# Mutating a helical minibinder against an archaeal 4VR domain protein

The target was a 4-vinyl reductase (4VR) domain-containing protein from unclassified Candidatus Bathyarchaeota, and the sequence used may represent a single domain of it.

Target sequence: MGYVMVEDKLFTKPSSFAHEESRLVMSIATFTDFKKVLEKVFDTGATVILYEAGVGCGRLAYRRIAGHISGKEEILEAFMNLKSEENWGKMTFKLNLEYGKGYVIVKDSFESRFYGFSSTPTCHYIRGYLTGFLSEFFGRKVEVKEIRCVSMGHKNCIFEVE

Starting minibinder, 76 residues: NDYDEKIEFLQKKLAKLIKVEAKLEKKLAAARASGGASEGYISFLEKVIEQTRTDIKGARAMIARLKAERAEEEAQ

Backbone model:
Amino acid sequence: MGYVMVEDKLFTKPSSFAHEESRLVMSIATFTDFKKVLEKVFDTGATVILYEAGVGCGRLAYRRIAGHISGKEEILEAFMNLKSEENWGKMTFKLNLEYGKGYVIVKDSFESRFYGFSSTPTCHYIRGYLTGFLSEFFGRKVEVKEIRCVSMGHKNCIFEVE
Amino acid sequence: NDYDEKIEFLQKKLAKLIKVEAKLEKKLAAARASGGASEGYISFLEKVIEQTRTDIKGARAMIARLKAERAEEEAQ
């Protein structure tokens, strides 16, 4: 596919989108190994580290997308499509956009698919990522809790947004 | 059997989590007593302790659930 219009001759990738197109490919198994080693070294500290890293990354991801897309629904759609393309999982947003509350359903979450059995939810990085992204999106701090997780035996991972 | 393996795994994890919480409480107390510990380090320890307590509650709840399911299955 080349350029599609006269405007396309003017299309240059913004520097933030250049980052989005330059991608590292890592298997889900390798990420799971990384997470398990982090847990071996830091025990419960790994959970906090993964969550906080997610918050920072999610905040920056919002800013990159919103720099090129206006419109609240378009921003959510772009985010959802990007994460599906990156094999993070298929996200469905069930949010009240006025109050900033609701749910995010993630099918085939990369963070829990190969993690194994757990007594608590395991998608700490995604939880943080959603927290950072949605806090920027709504212009206030939101809280995100994973209330169902594949690692606990549920069909999908479900995140509650408040 | 499958229940027995999961329960044993979680009981070992629970015992470890309890030890981890105790160690973190000592680290937090030492950091607060020290004039050199950063606010970031103290905040990190506080968050890890909170998460550890949550994980302990989760492990206990899952152990109780698995024991109940095992007992119900044995009654059939």
């Amino acid at each position: 596919m080349g350029y599609v219009m006269v405007e396309d001759k003017l299309f240059t990738k913004p520097s933030s989108f250049a980052h989005e197109e330059s991608r590292l490919v890592m298997s889900i198994a390798t990420f799971t190994d990384f997470k398990k080693v982090l847990e071996k070294v830091f025990d419960t500290g790994a959970t906090v580290i993964l969550y906080e890293a997610g918050v920072g990354c999610g905040r920056l991801a919002y800013r990159r997308i919103a720099g090129h897309i206006s419109g609240k629904e378009e921003i959510l759609e772009a985010f959802m499509n990007l994460k599906s393309e990156e094999n993070w999982g298929k996200m469905t947003f069930k949010l009240n956009l006025e109050y900033g509350k609701g749910y995010v359903i993630v099918k085939d979450s990369f963070e829990s698919r190969f993690y194994g059995f757990s007594s608590t939810p395991t998608c700490h990085y995604i939880r943080g990522y959603l927290t950072g992204f949605l806090s920027e999106f709504f212009g206030r701090k939101v809280e995100v809790k994973e209330i169902r997780c594949v690692s606990m035996g549920h069909k999908n991972c479900i995140f509650e947004v408040e | 059997n499958d229940y027995d393996e999961k329960i044993e795994f979680l009981q070992k994890k629970l015992a470890k989590l309890i030890k981890v919480e105790a160690k973190l409480e000592k680290k937090l107390a030492a950091a607060r007593a020290s004039g050199g510990a950063s606010e970031g380090y103290i905040s990190f320890l506080e968050k890890v302790i909170e998460q550890t307590r949550t994980d302990i509650k989760g492990a206990r709840a899952m152990i109780a659930r698995l024991k109940a399911e095992r007992a119900e299955e044995e009654a059939q």

The site on the target had two main parts. One ran from Phe42 through the loop residue Asp43 into a helix bearing Thr44, Gly45, Thr47, Val48, Ile49 and Glu52. The other was a loop from Phe117 to Thr120, with Met152 nearby. The binder laid two helices across this surface.

All structures and effects described here came from structure prediction, and binding was never measured. Each mutant was made from, and compared with, the incumbent, meaning the best design up to that point.

## Val48Ala

Val48, in the binder's second helix, rested against target Thr44, Gly45 and Val48. Trimming it to alanine was expected to enhance affinity, and the mutant became the incumbent. Ala48 traded that packing for a backbone hydrogen bond to target Thr44, probably because the smaller side chain let the helices approach more closely.

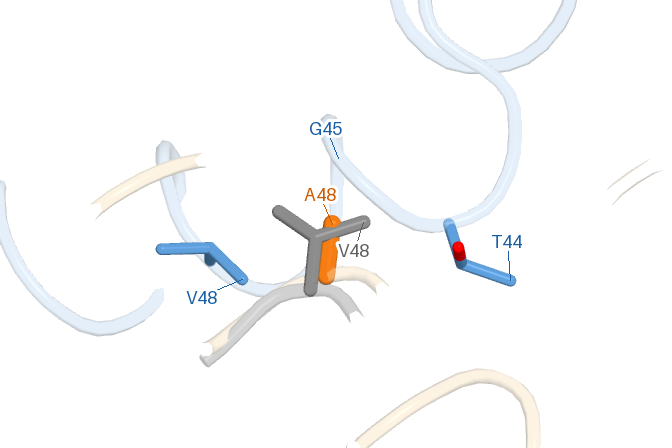
Val48Ala beside target Thr44, Gly45 and Val48, with the old side chain gray, the new one orange and target residues blue. In every panel, a dashed line is a polar contact in that particular model; the description keeps to bonds found in a majority of the models.

## Ala48Lys

Lysine replaced the binder's new Ala48, whose backbone bonded to target Thr44. This was expected to reduce affinity sharply, so alanine stayed. The binder could no longer be placed reliably. Given the result with valine, the likely cause was too little room for a long, charged side chain.

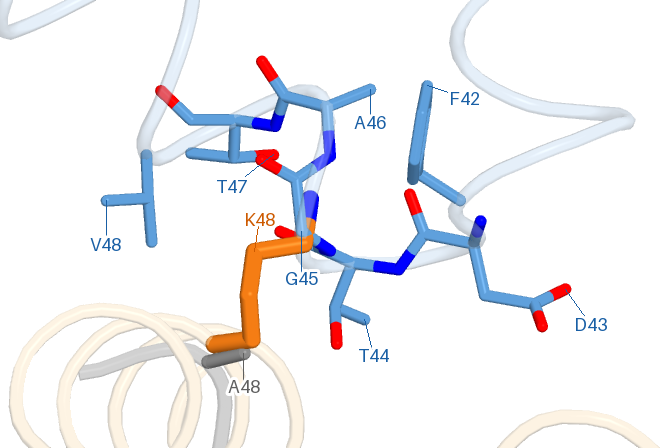
Ala48Lys laid onto the earlier design's pose, beside target residues Phe42 through Val48.

## Lys6Leu

In the binder's first helix, Lys6 lay against target Phe117. Leucine here was expected to reduce affinity greatly and was discarded. It still met the ring, but binder Leu10 lost target Ser119, and binder Met62 lost target Met152. A branched side chain may have seated the binder differently from lysine's flexible hydrocarbon stem.

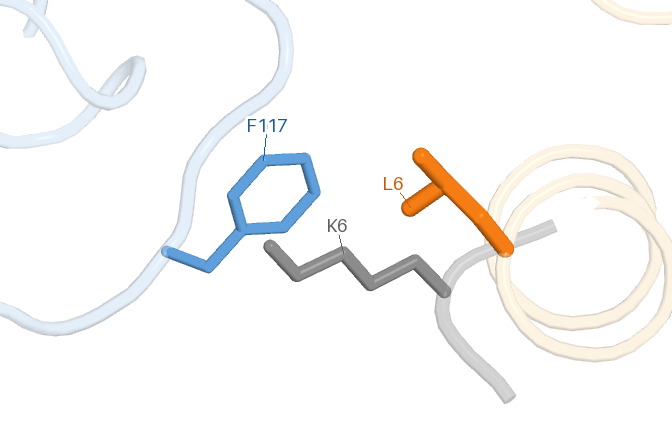
Lys6Leu beside target Phe117.

## Val20Ile

Binder Val20, a first-helix residue in contact with target Asp43, was enlarged to isoleucine. The mutation was expected to reduce affinity substantially, and valine was retained. Ile20 touched the same aspartate, so the contacts did not explain the loss.

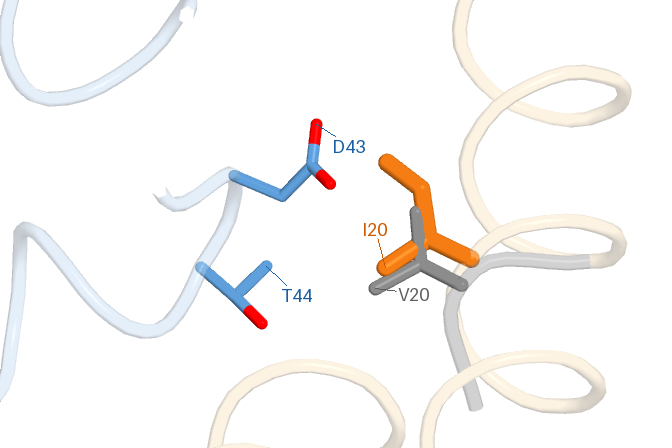
Val20Ile with target Asp43 and Thr44.

## Arg65Glu and Leu66Phe

Late in the binder's second helix, Arg65 grazed target Met152 and Leu66 grazed target Phe117. Changing them to glutamate and phenylalanine was expected to reduce affinity steeply, and neither was kept.

Neither new residue held a stable contact. Binder Phe44 gained target Phe42, but binder Lys6, Gln51 and Met62 parted from target Phe117, Thr44 and Met152, respectively. Either the charge reversal or the added bulk could have shifted the binder.

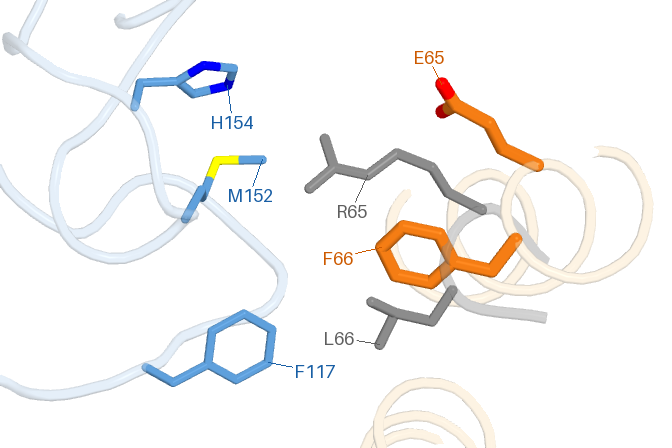
Arg65Glu and Leu66Phe with target Phe117, Met152 and His154.

## Lys23Leu

Lys23, on the binder's first helix, formed a salt bridge with target Asp43. A large reduction in affinity was expected when leucine took its place, and the incumbent stood. Leu23 found no lasting partner, and binder Gln51 lost target Thr44. The acidic loop residue probably needed the opposite charge, which leucine could not supply.

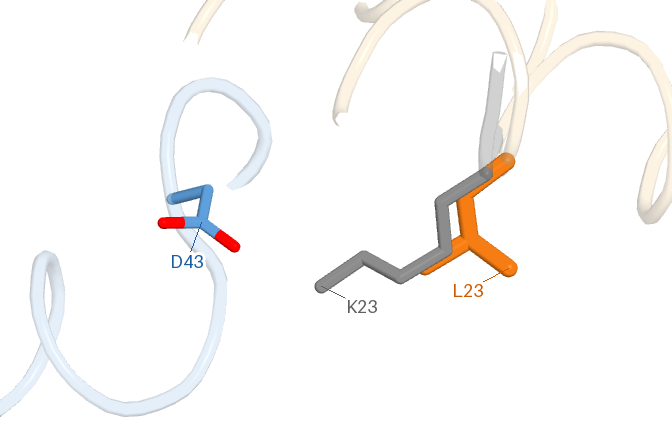
Lys23Leu beside target Asp43.

## Lys6Tyr and Lys16Gln

This mutant altered two lysines of the binder's first helix: Lys6, against target Phe117, became tyrosine, and Lys16, salt-bridged to target Asp43, became glutamine. Together they were expected to reduce affinity severely and were dropped. No dependable pose emerged. Glutamine could not preserve the ion pair, but its effect could not be separated from that of tyrosine.

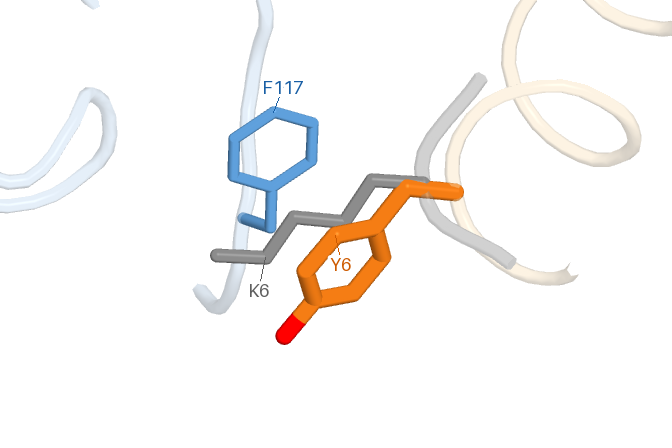
Lys6Tyr beside target Phe117.

## Thr52Val and Ala59Leu

On the binder's second helix, Thr52 both touched and hydrogen-bonded to target Thr44, while Ala59 brushed target Ser119. Substituting valine and leucine, respectively, was expected to reduce affinity greatly, so both were set aside. The binder's position became uncertain. Valine matched threonine's shape without its hydroxyl, and leucine may have crowded the loop; either could have been responsible.

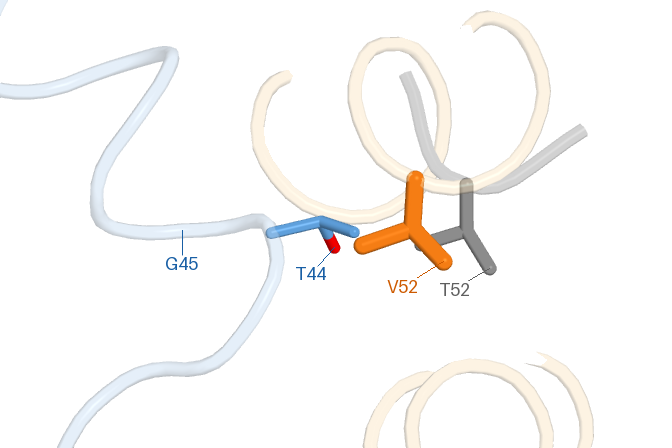
Thr52Val superimposed on the earlier design's pose, with target Thr44 and Gly45.

## Phe9Ile and Phe44Asn

Binder Phe9, in the first helix, leaned on target Phe117, and binder Phe44, in the second, covered target Gly45, Val48 and Ile49. Their replacement by isoleucine and asparagine was expected to reduce affinity sharply and was not adopted. The prediction settled on no trustworthy arrangement, plausibly because both parts of the site lost an aromatic partner at once.

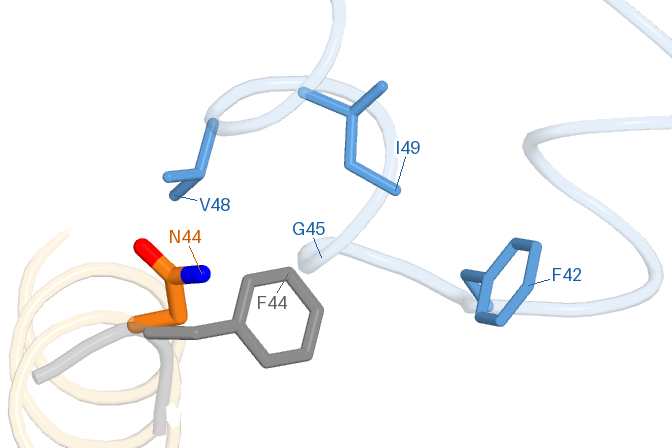
Phe44Asn with target Phe42, Gly45, Val48 and Ile49.

## Arg65Gly

Binder Arg65, in glancing contact with target Met152, was changed to glycine. Affinity was expected to fall steeply, and arginine remained. Gly65 made no stable contact; binder Phe44 gained target Phe42, while binder Lys6 and Gln51 lost target Phe117 and Thr44. The resemblance to the mutant containing Arg65Glu suggested a role for the positive charge, although glycine may also have loosened the helix.

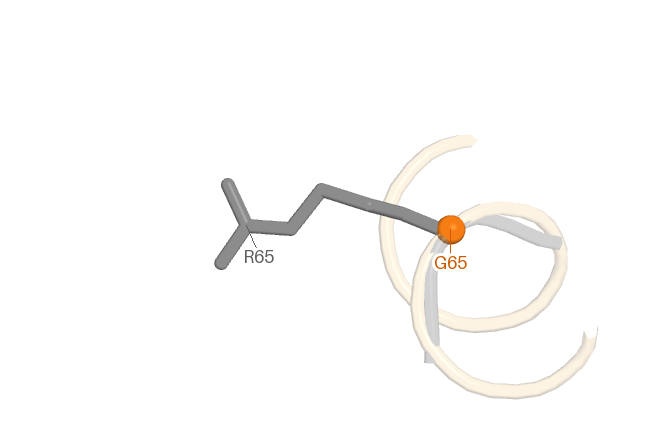
Arg65Gly, with the old binder laid onto the new pose.

## Phe9Ile

Binder Phe9, a partner of target Phe117, was next changed to isoleucine by itself. This was expected to reduce affinity greatly, so phenylalanine stayed. Ile9 did not hold the target, and binder Lys6 and Gln51 slipped from target Phe117 and Thr44. The reach and flat face of the ring probably helped to seat the first helix.

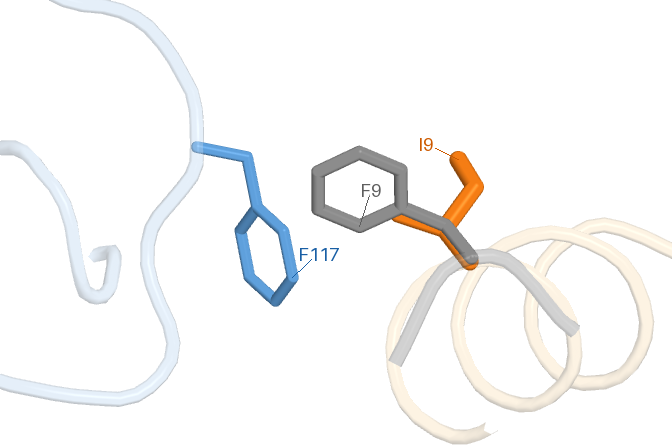
Phe9Ile beside target Phe117.

## Lys47Tyr and Gly58Asn

In the binder's second helix, Lys47 lay along target Val48 and formed a salt bridge with target Glu52, while Gly58 skimmed target Ser119 and Thr120. Tyrosine and asparagine at these positions were expected to reduce affinity substantially and were rejected. The complex could not be modelled with confidence. Loss of the ion pair and crowding at the loop were both possible causes.

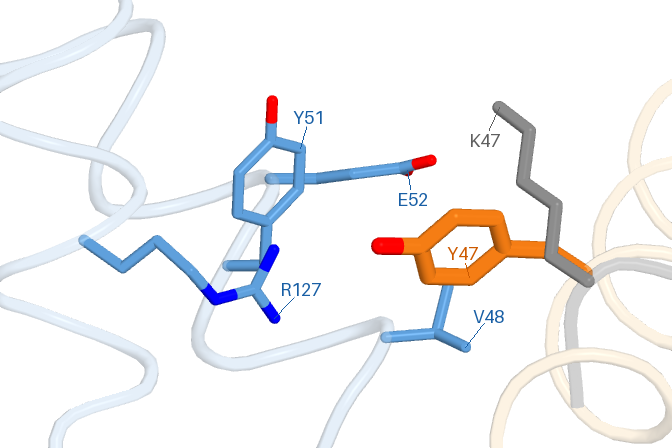
Lys47Tyr laid onto the earlier design's pose, with target Val48, Tyr51, Glu52 and Arg127.

## Arg65Lys

Lysine was substituted for binder Arg65, which lightly touched target Met152. The exchange was expected to enhance affinity, and it joined Ala48 in the incumbent. Lys65 had no persistent target contact, leaving the gain unexplained at the interface. Unlike glutamate and glycine, however, it preserved the positive charge, which may have mattered within the binder or at longer range.

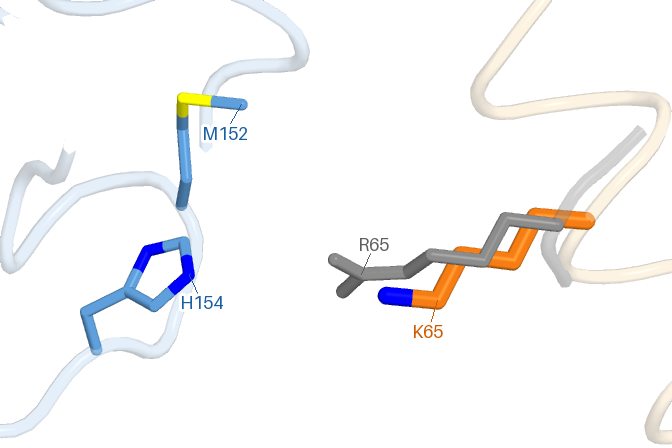
Arg65Lys with target Met152 and His154.

## Lys6Glu and Leu10Phe

Binder Lys6 and Leu10, a turn apart on the first helix, both met target Phe117, and Leu10 also met target Ser119. Converting them to glutamate and phenylalanine was expected to reduce affinity severely, and the incumbent was unchanged. No reliable placement was found. Reversed charge, extra bulk or both may have disturbed the fit around the target's ring.

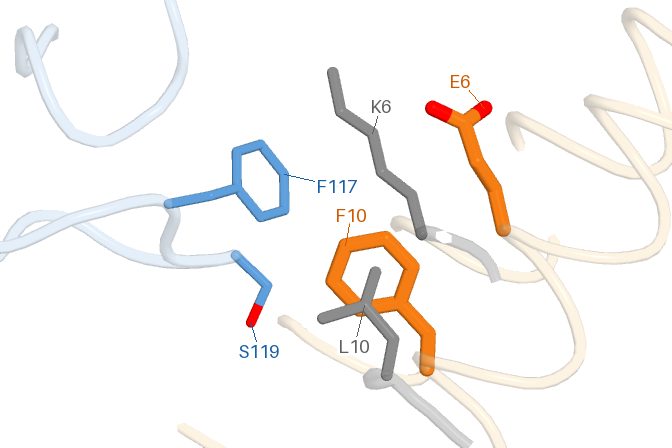
Leu10Phe and Lys6Glu with target Phe117 and Ser119.

## Leu24Phe and Thr54Ile

Leu24, in the binder's first helix, just reached target Thr44, and Thr54, in its second, just reached target Thr120. Phenylalanine and isoleucine in their places were expected to enhance affinity, and both were carried forward.

Phe24 brushed a broader stretch of the target, from Phe42 to Gly45, while Ile54 kept the light touch on Thr120. Added nonpolar surface at the rim may have improved the fit, but neither mutation was tested alone.

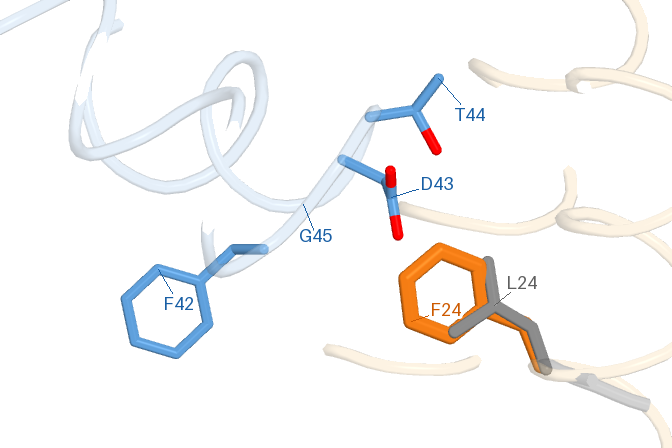
Leu24Phe with target Phe42, Asp43, Thr44 and Gly45.

## Phe9Ile and Leu10Lys

Isoleucine replaced binder Phe9, which met target Phe117, and lysine replaced binder Leu10, which met target Phe117 and Ser119. The pair was expected to reduce affinity sharply and was discarded.

Lys10 hydrogen-bonded to target Ser119, but Ile9 had no steady partner. Binder Lys6 lost target Phe117, binder Met62 lost target Ser119, and the backbone bond from binder Ala48 to target Thr44 disappeared. The new polar contact apparently could not repay the lost packing, though Phe9Ile had already been costly alone.

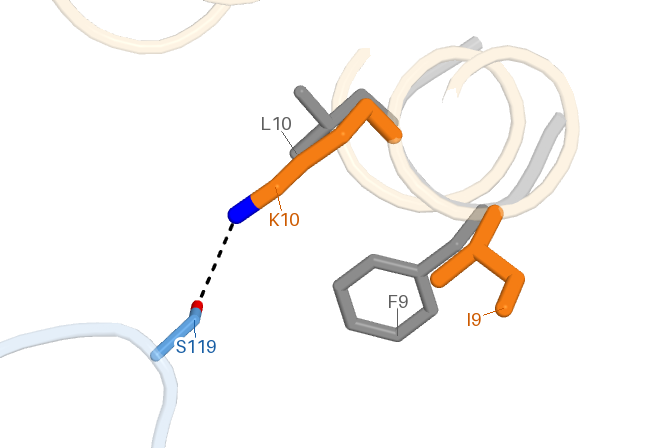
Leu10Lys and Phe9Ile near target Ser119, with the old binder laid onto the new pose.

## Lys6Leu in a new background

Binder Lys6, still against target Phe117, was changed to leucine in the incumbent that now carried Phe24, Ile54 and Lys65. The mutation was expected to reduce affinity, and lysine was retained. As before, Leu6 kept the ring contact while binder Leu10 lost target Ser119, again suggesting that leucine altered how the helix met the loop.

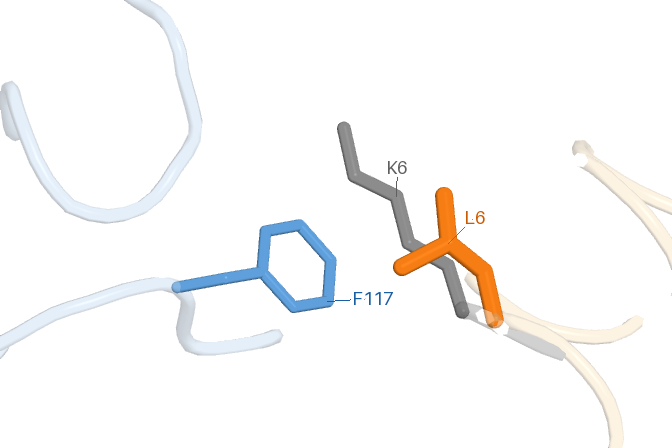
Lys6Leu with target Phe117.

## Lys16His

Binder Lys16, salt-bridged from the first helix to target Asp43, became histidine. This was expected to leave affinity about the same, and the incumbent kept its lysine. His16 formed a hydrogen bond to the same aspartate, which may have sufficed while binder Lys23 still supplied a positive charge.

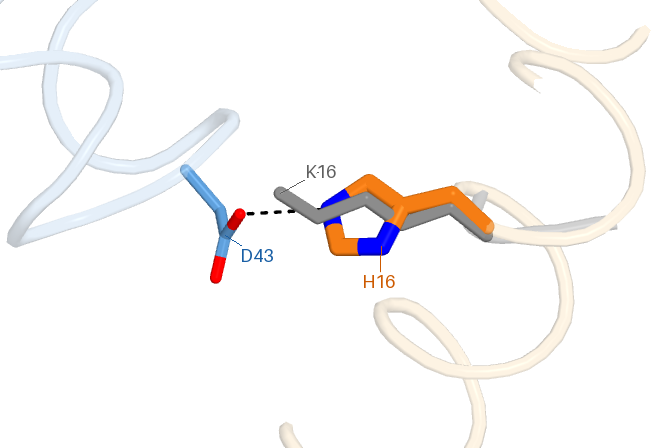
Lys16His beside target Asp43.

## Gly58Ala and Met62Phe

On the binder's second helix, Gly58 lightly touched target Ser119 and Thr120, and Met62 lay against target Phe117 and Ser119. Enlarging them to alanine and phenylalanine was expected to reduce affinity greatly, and neither was kept.

Ala58 grazed only target Thr120, and Phe62 held only target Ser119. Binder Lys13 gained a hydrogen bond to that serine, but binder Lys6 and Leu10 left target Phe117, and binder Ala48 lost its bond to target Thr44. Bulk at either position may have pushed the binder out of register with the loop.

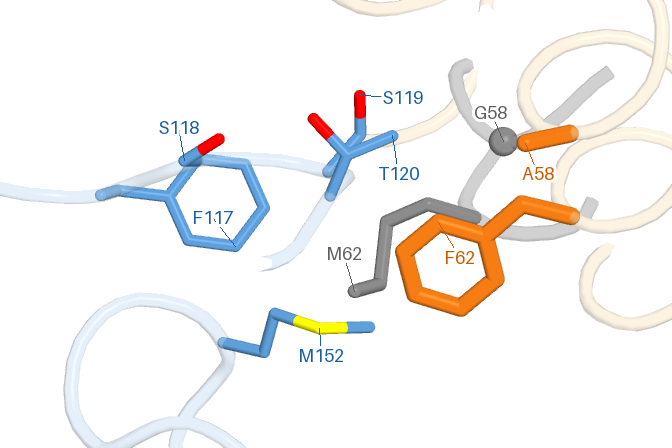
Met62Phe and Gly58Ala with target Phe117, Ser118, Ser119, Thr120 and Met152.

## The resulting design and the target's preferences

The best design combined Leu24Phe, Val48Ala, Thr54Ile and Arg65Lys. These mutations were together expected to enhance affinity greatly over the starting binder, and the interface was predicted with confidence.

Final sequence: NDYDEKIEFLQKKLAKLIKVEAKFEKKLAAARASGGASEGYISFLEKAIEQTRIDIKGARAMIAKLKAERAEEEAQ

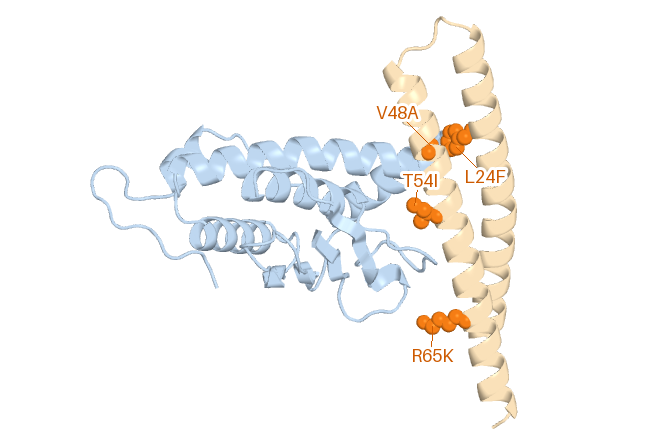
The final complex, with the target pale blue, the binder pale orange and side chains that differ from the start as orange spheres.

Around target Phe117, the predictions favored a cluster of binder side chains with particular shapes: flexible Lys6, aromatic Phe9, and aliphatic Leu10 and Met62. At target Asp43, they favored binder Lys23 and a polar partner at position 16, either lysine or histidine, with valine rather than isoleucine between them at position 20.

Along the target helix, the favored binder placed Phe44 over the nonpolar patch, Lys47 opposite target Glu52, and a small Ala48 and the hydroxyl-bearing Thr52 at target Thr44, with binder Gln51 resting on target Thr47. At the binder's rim, the predictions preferred Phe24 and Ile54 as a pair, and lysine at position 65.

They argued against a large side chain at binder position 48, loss of the ring at 9, and loss of the basic residue at 6, 23 or 65. Extra bulk facing the target's Phe117 loop, at binder positions 10, 58, 59 or 62, also fared poorly, although that evidence came only from double mutants.